# Side-chain swaps in a nanobody designed against ribosomal protein eS24

The starting design is a nanobody (VHH) modelled against small ribosomal subunit protein eS24 from Nanoarchaeota. Its CDR2 lies mainly against helices and an adjoining loop, while its CDR3 rests on strands.

Target sequence: MEINIINREKNELFNREELVVKIDHKNEATPKRDDIKSKVAAMVGKDDKLVVVRKIITEYGKQSSKAYINVYDDQNLLLKLEPKHILKRNKIIQ

Starting nanobody: EVQLQESGGGLVQAGGSLRLSCAASGSGFRLYELGWYRQAPGKQREVVAVISDIGVTGYVDSVKGRFTISRDNAKNTVYLQMNSLKPEDTAVYYCNVKHVYYFEILEWGKGTLVTVSS

In silico complex, binder last:
């Protein structure tokens, strides 16, 4: 799969980056959350426990997806700001 | 389509209080980050306070301890309680709603004037 960052903005008062990425997976299965998370972490030079995938949307009739991702510098802030079900889905908590 | 309805602005003496309200139409309010911004004459619009989808708040340093942002999901409404008002708080105040998935500002309020006299 090929991943491209199509938007990257800072949320100043919450001190996090908000990323929109496009994933091209033509002739492949829809990528798993863990795979997107790991590749985006590598692309932005962060530990993958500082990267939270909030939403993945596969485009109808296309073999591409968009993912909406928060990137933190600080895990304590991440734990404060992210809903528990998102933390579990991202394997940050049990 | 989100519509915003603001209220609560006005003229107040220094040291006084005002409470701003902003009601949002439609469904999906639980998925919004809500914010209050202000623009003083000749200045750029600046963020004052934000509240996340799960109720975590953030404030600009100049209003910490004096202003409180809150949300009522049952009423689709965000509030700004402004206490200990100072003349430098004089500005047009705007609310906005931002979708937490798409990071998209869906709408801005039209603004309400707050004037703090000394």
């Amino acid at each position: 799969m090929e991943i491209n960052i199509i938007n990257r903005e800072k949320n100043e008062l919450f001190n996090r980056e908000e990323l929109v990425v496009k994933i091209d997976h033509k002739n492949e299965a829809t990528p798993k959350r863990d795979d997107i998370k790991s590749k985006v972490a590598a692309m932005v030079g962060k530990d993958d426990k500082l990267v939270v995938v909030r939403k993945i949307i596969t485009e109808y009739g296309k073999q591409s997806s968009k993912a909406y991702i928060n990137v933190y510098d600080d895990q304590n802030l991440l734990l404060k700001l992210e809903p528990k079900h998102i933390l579990k889905r991202n394997k940050i908590i049990q | 389509e989100v519509q915003l309805q603001e209220s609560g602005g006005g003229l107040v003496q220094a040291g006084g209080s005002l409470r701003l309200s902003c009601a949002a139409s439609g469904s999906g309010f639980r998925l919004y980050e809500l914010g209050w911004y202000r623009q003083a004459p000749g200045k750029q619009r600046e963020v004052v306070a934000v509240i996340s989808d799960i109720g975590v708040t953030g404030y600009v340093d100049s209003v910490k301890g004096r202003f409180t942002i809150s949300r009522d999901n049952a009423k689709n409404t965000v509030y700004l309680q402004m206490n200990s008002l100072k003349p430098e708080d004089t500005a047009v105040y705007y609310c906005n709603v931002k979708h937490v998935y798409y990071f998209e500002i869906l709408e801005w309020g039209k603004g309400t004037l707050v004037t703090v006299s000394s």

Numbering runs sequentially along each chain and follows no antibody scheme. The binder's Val47, Val50 and Ser52 cover the target's Leu13–Phe14 patch, and its Ile54 and Val56 meet the target's Lys80–Pro83 stretch. Binder residues Tyr101, Tyr102 and Phe103 lie along the strands. Salt bridges join binder Glu33, Asp53 and Lys98 to target Arg16, Arg54 and Glu18, respectively.

All structures and outcomes here are computed predictions, with no binding measurements behind them. Each candidate is made from, and compared with, the best design so far, called the template.

## 1. Phenylalanine in place of Tyr102

Phenylalanine in place of Tyr102, in CDR3, is expected to leave affinity about the same. Either ring lies against target Ile57 and Tyr68, which suggests that the hydroxyl adds little. The template keeps tyrosine.

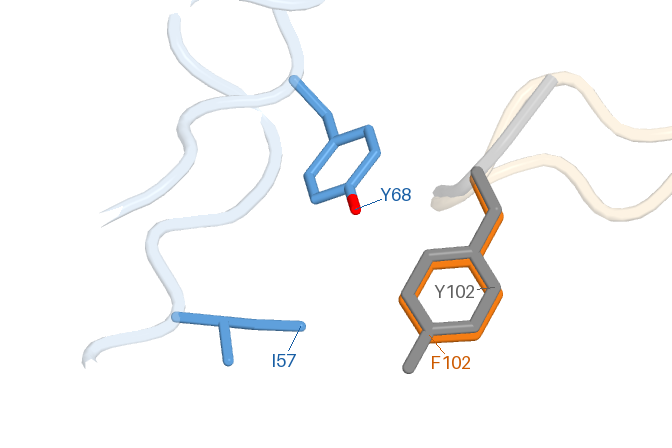
Phenylalanine (orange) in place of Tyr102 (gray), with target Ile57 and Tyr68 (blue). The close-ups each come from a single predicted structure, whose polar contacts are dashed; the discussion ignores those that don't recur across predictions.

## 2. Methionine in place of Asp53

Methionine in place of Asp53, in CDR2, is expected to reduce affinity sharply and is not kept. The salt bridge to target Arg54 gives way to a glancing contact with target Pro83. Binder Ile54 also loses that proline, and binder Glu33 its hydrogen bond to target Asn11. A new backbone hydrogen bond from binder Val100 to target Arg54 apparently cannot compensate.

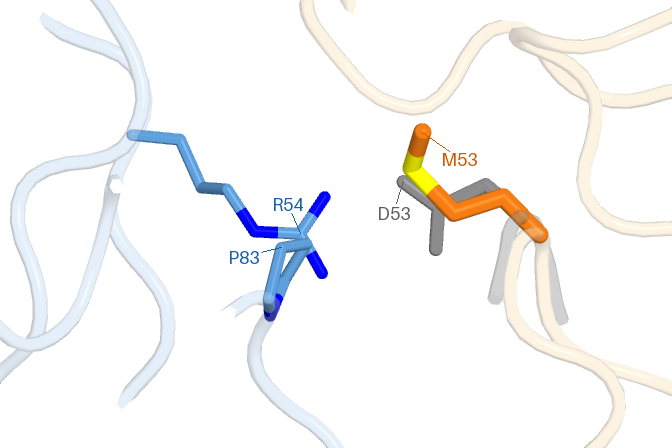
Methionine in place of Asp53, with target Arg54 and Pro83.

## 3. Aspartate in place of Glu33

Reduced affinity is expected with aspartate in place of Glu33, in CDR1. The shorter acid still pairs with target Arg16 and avoids the like charge of target Glu18, but it gives up the hydrogen bond to target Asn11 and the contact with target Phe14. Reach seems to matter alongside charge, and glutamate stays.

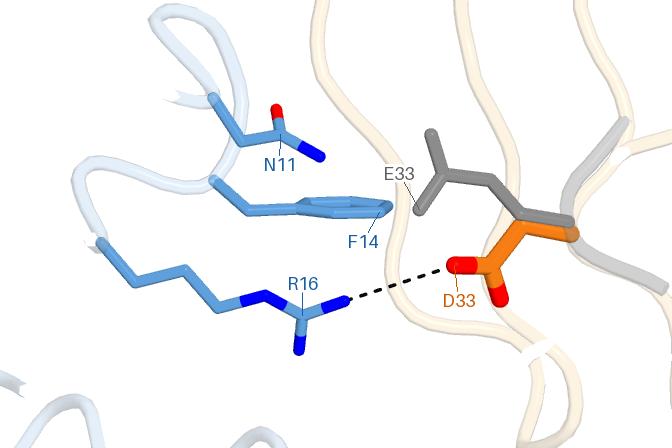
Aspartate in place of Glu33, with target Asn11, Phe14 and Arg16.

## 4. Arginine in place of Tyr102

With arginine in place of Tyr102, predicted affinity is essentially unchanged. The new CDR3 side chain stays against target Tyr68 but no longer meets target Ile57, so an aromatic ring appears dispensable here. The template is unaltered.

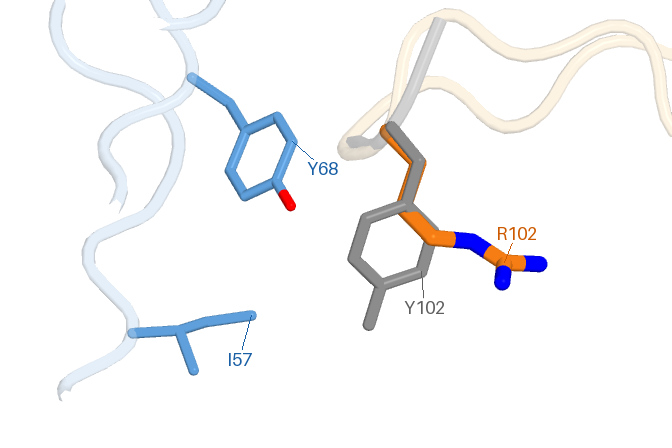
Arginine in place of Tyr102, with target Ile57 and Tyr68.

## 5. Histidine in place of Ser52

Histidine in place of Ser52, in CDR2, is expected to reduce affinity greatly. Serine sits against target Phe14, where a bulky ring may not fit. This candidate cannot be placed reliably on the target, however, so crowding is only a conjecture. Serine is retained.

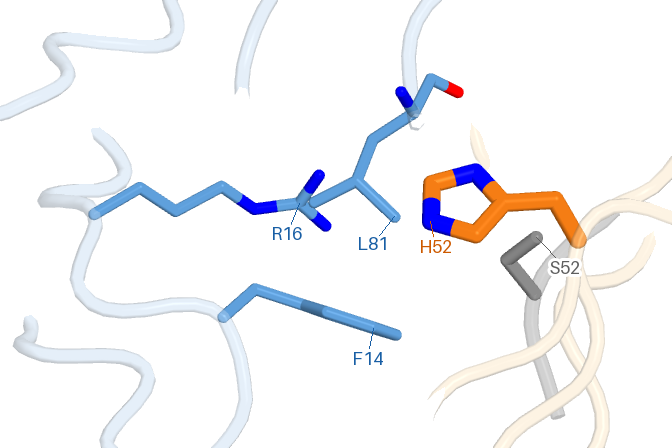
Histidine in place of Ser52, with target Phe14, Arg16 and Leu81.

## 6. Isoleucine in place of Val50

Isoleucine in place of Val50, in CDR2, is expected to enhance affinity. Like valine, it rests on target Leu13 and Phe14, and its extra carbon plausibly fills this hydrophobic patch more fully. Elsewhere, binder Tyr101 gains contact with target Arg54. This candidate becomes the template.

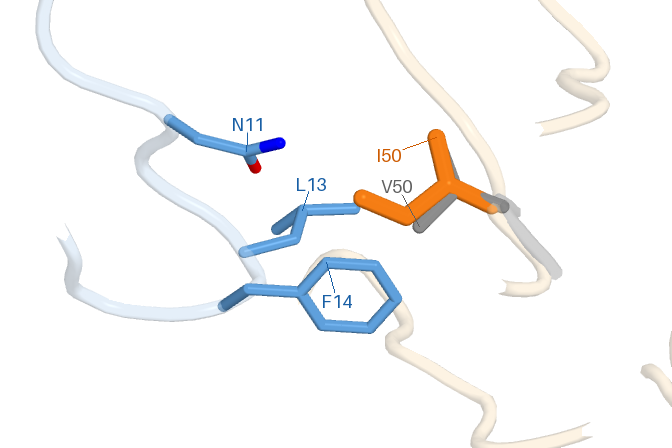
Isoleucine in place of Val50, with target Asn11, Leu13 and Phe14.

## 7. Phenylalanine in place of Tyr102, with Ile50

On the Ile50 template, phenylalanine in place of Tyr102 again makes no appreciable difference to predicted affinity. Contacts with target Ile57 and Tyr68 persist without the hydroxyl, as they do in candidate 1. The swap is not carried forward.

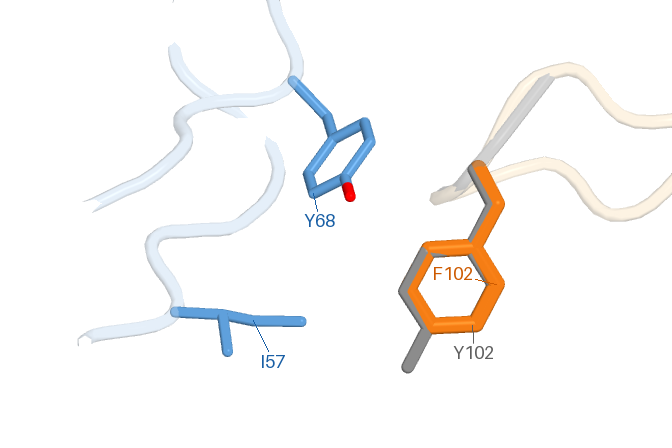
Phenylalanine in place of Tyr102, beside target Ile57 and Tyr68.

## 8. Arginine in place of Tyr101

Arginine in place of Tyr101, in CDR3, is expected to reduce affinity. Tyrosine lies along target Arg54 and Lys55, whereas arginine loses this packing and brings a positive charge near the lysine, probably causing repulsion. Binder Phe103 also parts from target Val20. Tyrosine stays.

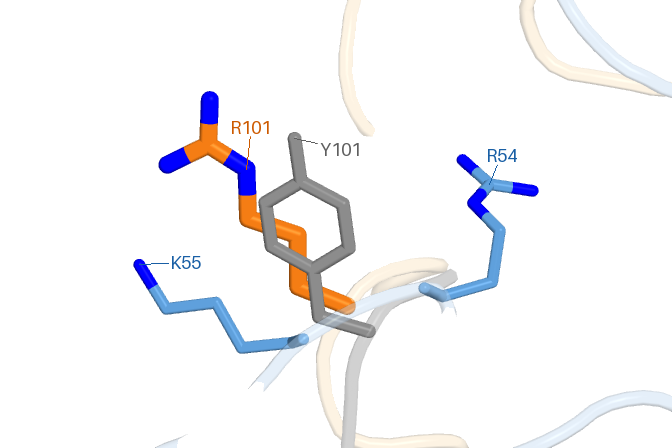
Arginine in place of Tyr101, with target Arg54 and Lys55.

## 9. Proline in place of Glu33

Predicted affinity falls with proline in place of Glu33, and the swap is dropped. Glutamate engages target Asn11, Phe14 and Arg16, while proline makes no lasting contact. Losing the hydrogen bond and salt bridge is a likely cause, though proline may also constrain the CDR1 backbone. Binder Tyr101 additionally leaves target Arg54.

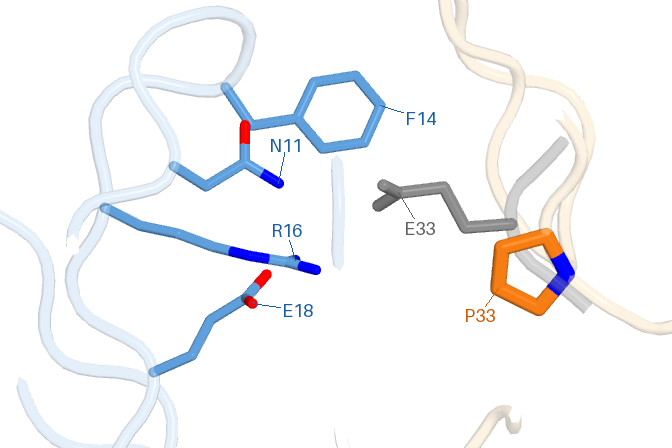
Proline in place of Glu33, with target Asn11, Phe14, Arg16 and Glu18.

## 10. Isoleucine in place of Val56

Isoleucine in place of Val56, in CDR2, is expected to reduce affinity. Both side chains touch target Lys80 and Leu81, and the only contact lost is between binder Phe103 and target Val20. The contacts offer no clear explanation. Valine remains in the template.

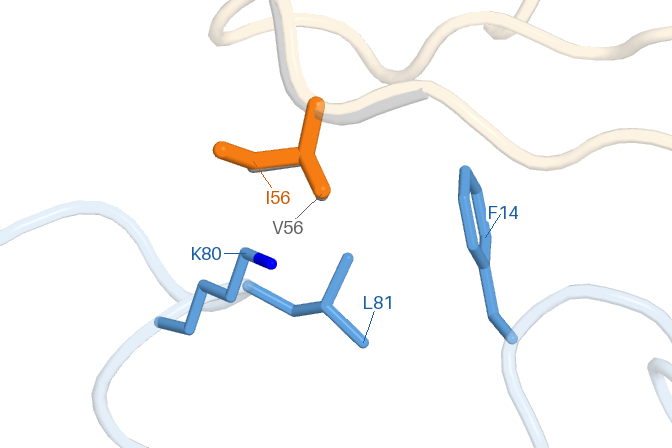
Isoleucine in place of Val56, with target Phe14, Lys80 and Leu81.

## 11. Arginine in place of Asp53

Arginine in place of Asp53 brings a large predicted reduction in affinity and is discarded. The salt bridge from CDR2 to target Arg54 is replaced by neighbouring positive charges, presumably turning attraction into repulsion. Binder Ile54 and Phe103 also lose target Pro83 and Val20, respectively.

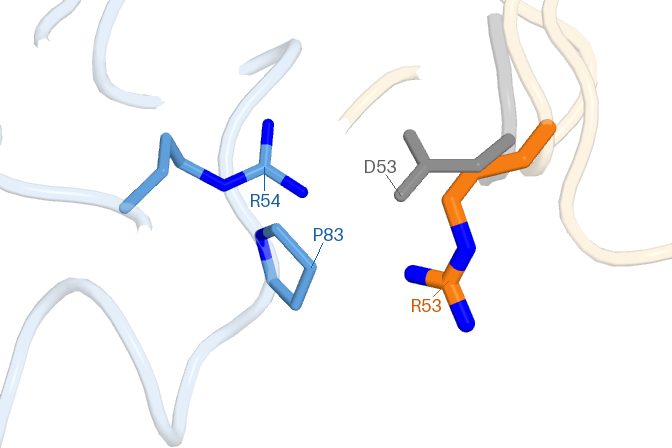
Arginine in place of Asp53, with target Arg54 and Pro83.

## 12. Histidine in place of Ile54

With histidine in place of Ile54, in CDR2, affinity is expected to decline. Isoleucine touches target Leu81 and Pro83, but histidine meets only the proline, and binder Phe103 loses target Val20. A rigid, polar ring may suit this nonpolar surface poorly. The template does not change.

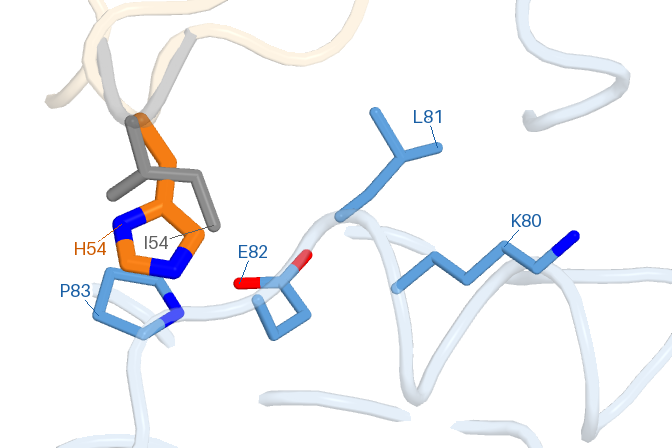
Histidine in place of Ile54, with target Lys80, Leu81, Glu82 and Pro83.

## 13. Serine in place of Lys98

Serine in place of Lys98, in CDR3, is expected to reduce affinity substantially. Short and uncharged, serine forfeits the salt bridge to target Glu18 and finds no stable partner, while binder Phe103 loses target Val20. Lysine, which is retained, may also ease repulsion between target Glu18 and nearby binder Glu33.

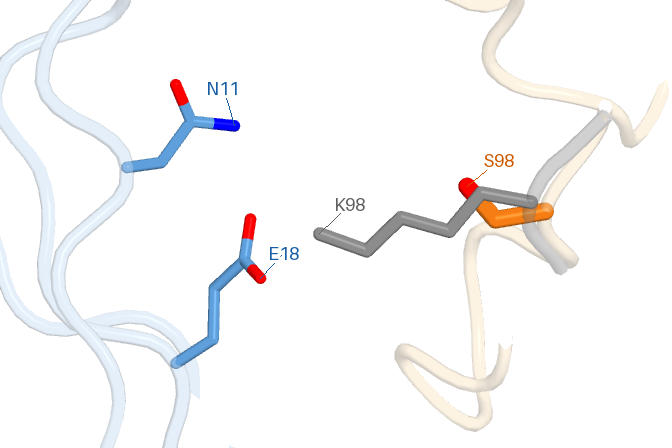
Serine in place of Lys98, with target Asn11 and Glu18.

## 14. Leucine in place of Asp53

With leucine in place of Asp53, predicted affinity drops steeply, and the swap is set aside. Leucine settles against target Pro83 but cannot form the salt bridge to target Arg54. Binder Glu33 loses its hydrogen bond to target Asn11, and binder Ile54 leaves target Leu81. As with methionine, a nonpolar side chain seems a poor substitute for the charge.

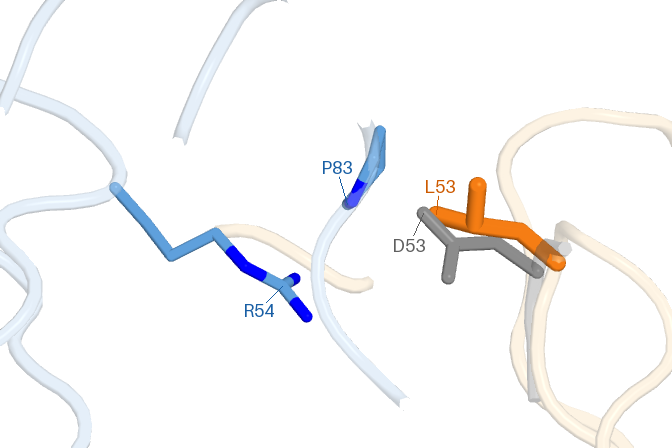
Leucine in place of Asp53, with target Arg54 and Pro83.

## 15. Methionine in place of Ile54

Methionine in place of Ile54 is expected to enhance affinity, and it joins Ile50 in the template. It keeps target Pro83 but loses target Leu81, while binder Glu33 and Phe103 lose target Phe14 and Val20, respectively. These losses do not explain the gain. Since histidine also touches only the proline, methionine's flexible, nonpolar chain may be what sets it apart.

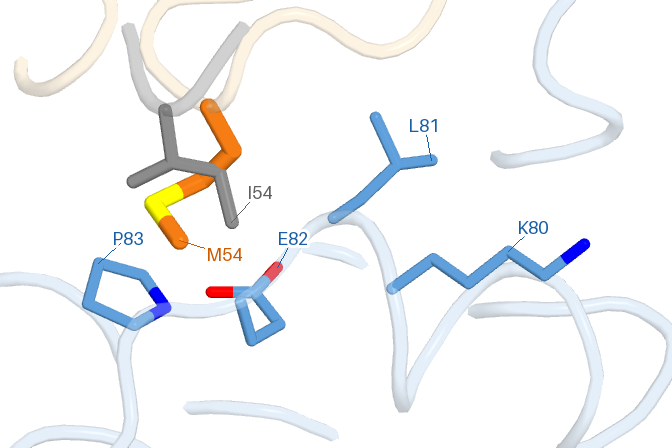
Methionine in place of Ile54, with target Lys80, Leu81, Glu82 and Pro83.

## 16. Glutamate in place of Phe103

Glutamate in place of Phe103, in CDR3, lowers predicted affinity and is not adopted. In the current template, the ring spreads over target Glu18, Leu19, Tyr68, Ile69 and Asn70. Of these, glutamate touches only Glu18, which shares its charge, so lost packing and repulsion probably both contribute. The hydrogen bond from binder Glu33 to target Asn11 also disappears.

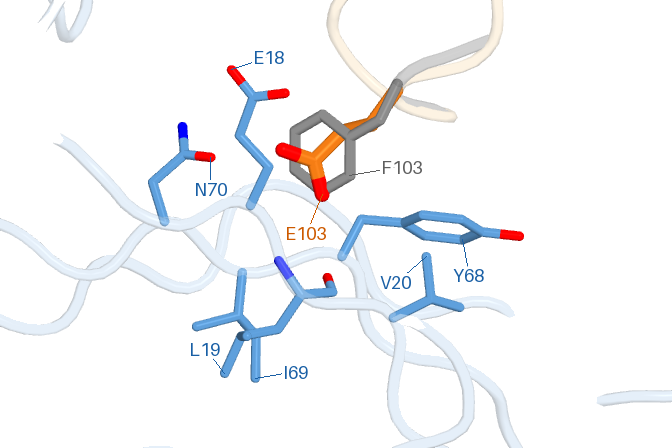
Glutamate in place of Phe103, with target Glu18, Leu19, Val20, Tyr68, Ile69 and Asn70.

## 17. Glutamate in place of Asp53

With glutamate in place of Asp53, enhanced affinity is expected. The salt bridge to target Arg54 is preserved, and binder Glu33 regains contact with target Phe14. The extra methylene may let the charges pair in a more relaxed geometry. The swap enters the template.

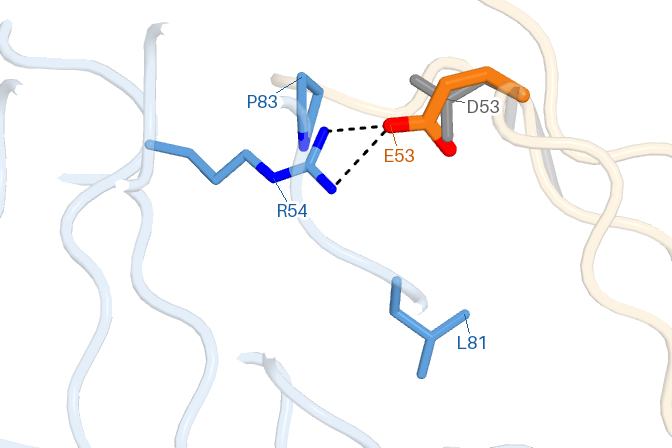
Glutamate in place of Asp53, with target Arg54, Leu81 and Pro83.

## 18. Tryptophan in place of Ile51

Tryptophan in place of Ile51, in CDR2, is expected to reduce affinity. Isoleucine only grazes target Phe14, and tryptophan has no persistent target contact. Binder Glu53 and Met54 gain target Pro83 and Leu81, respectively, but binder Glu33 loses target Phe14. The large ring may act indirectly by reshaping the loop. Isoleucine stays.

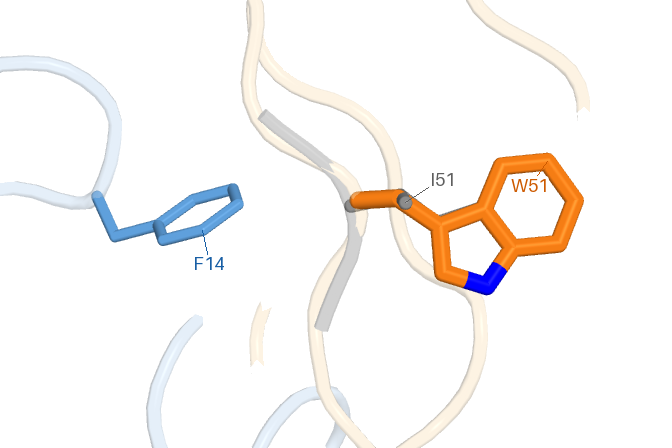
Tryptophan in place of Ile51, with target Phe14.

## 19. Methionine in place of Thr57

Methionine in place of Thr57, in CDR2, leaves predicted affinity much as it is. Both residues merely brush target Phe14, suggesting a position peripheral to the interface. The template keeps threonine.

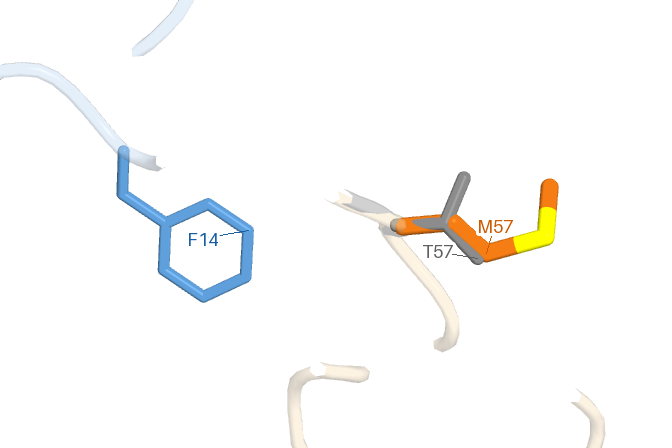
Methionine in place of Thr57, with target Phe14.

## The final design and what the predictions favor

The best design is candidate 17, with isoleucine in place of Val50, glutamate in place of Asp53 and methionine in place of Ile54, all in CDR2. Together these swaps are expected to enhance affinity greatly over the starting design, and the interface is predicted with confidence.

Final nanobody: EVQLQESGGGLVQAGGSLRLSCAASGSGFRLYELGWYRQAPGKQREVVAIISEMGVTGYVDSVKGRFTISRDNAKNTVYLQMNSLKPEDTAVYYCNVKHVYYFEILEWGKGTLVTVSS

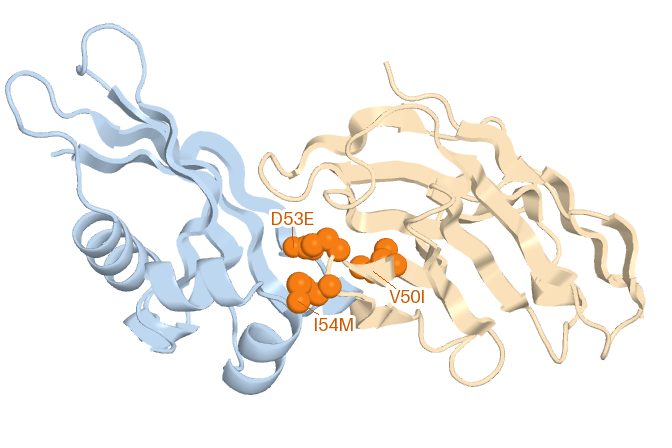
The final complex, with the target in pale blue, the binder in pale orange and its changed side chains Ile50, Glu53 and Met54 as orange spheres.

The predictions favor a binder that matches this target's charges: an acid at position 53, preferably glutamate, for target Arg54; lysine at 98 for target Glu18; and glutamate at 33, long enough to reach both Asn11 and Arg16 on the target.

Around these pairs they favor closely fitted packing. Binder Val47, Ile50 and a small Ser52 cover the target's Leu13–Phe14 patch, methionine at 54 meets target Pro83, and valine at 56 meets target Lys80 and Leu81. On the target's strands, aromatic rings are preferred over the charged residues tried at binder positions 101 and 103, whereas 102 accepts tyrosine, phenylalanine or arginine.

The largest predicted penalties come from removing the binder's charge at 53 or 98, reversing it at 53, or placing histidine at 52. The predictions also argue against like charges facing target Lys55 or Glu18 from CDR3, and against a binder with aspartate or proline at 33, tryptophan at 51, histidine at 54 or isoleucine at 56.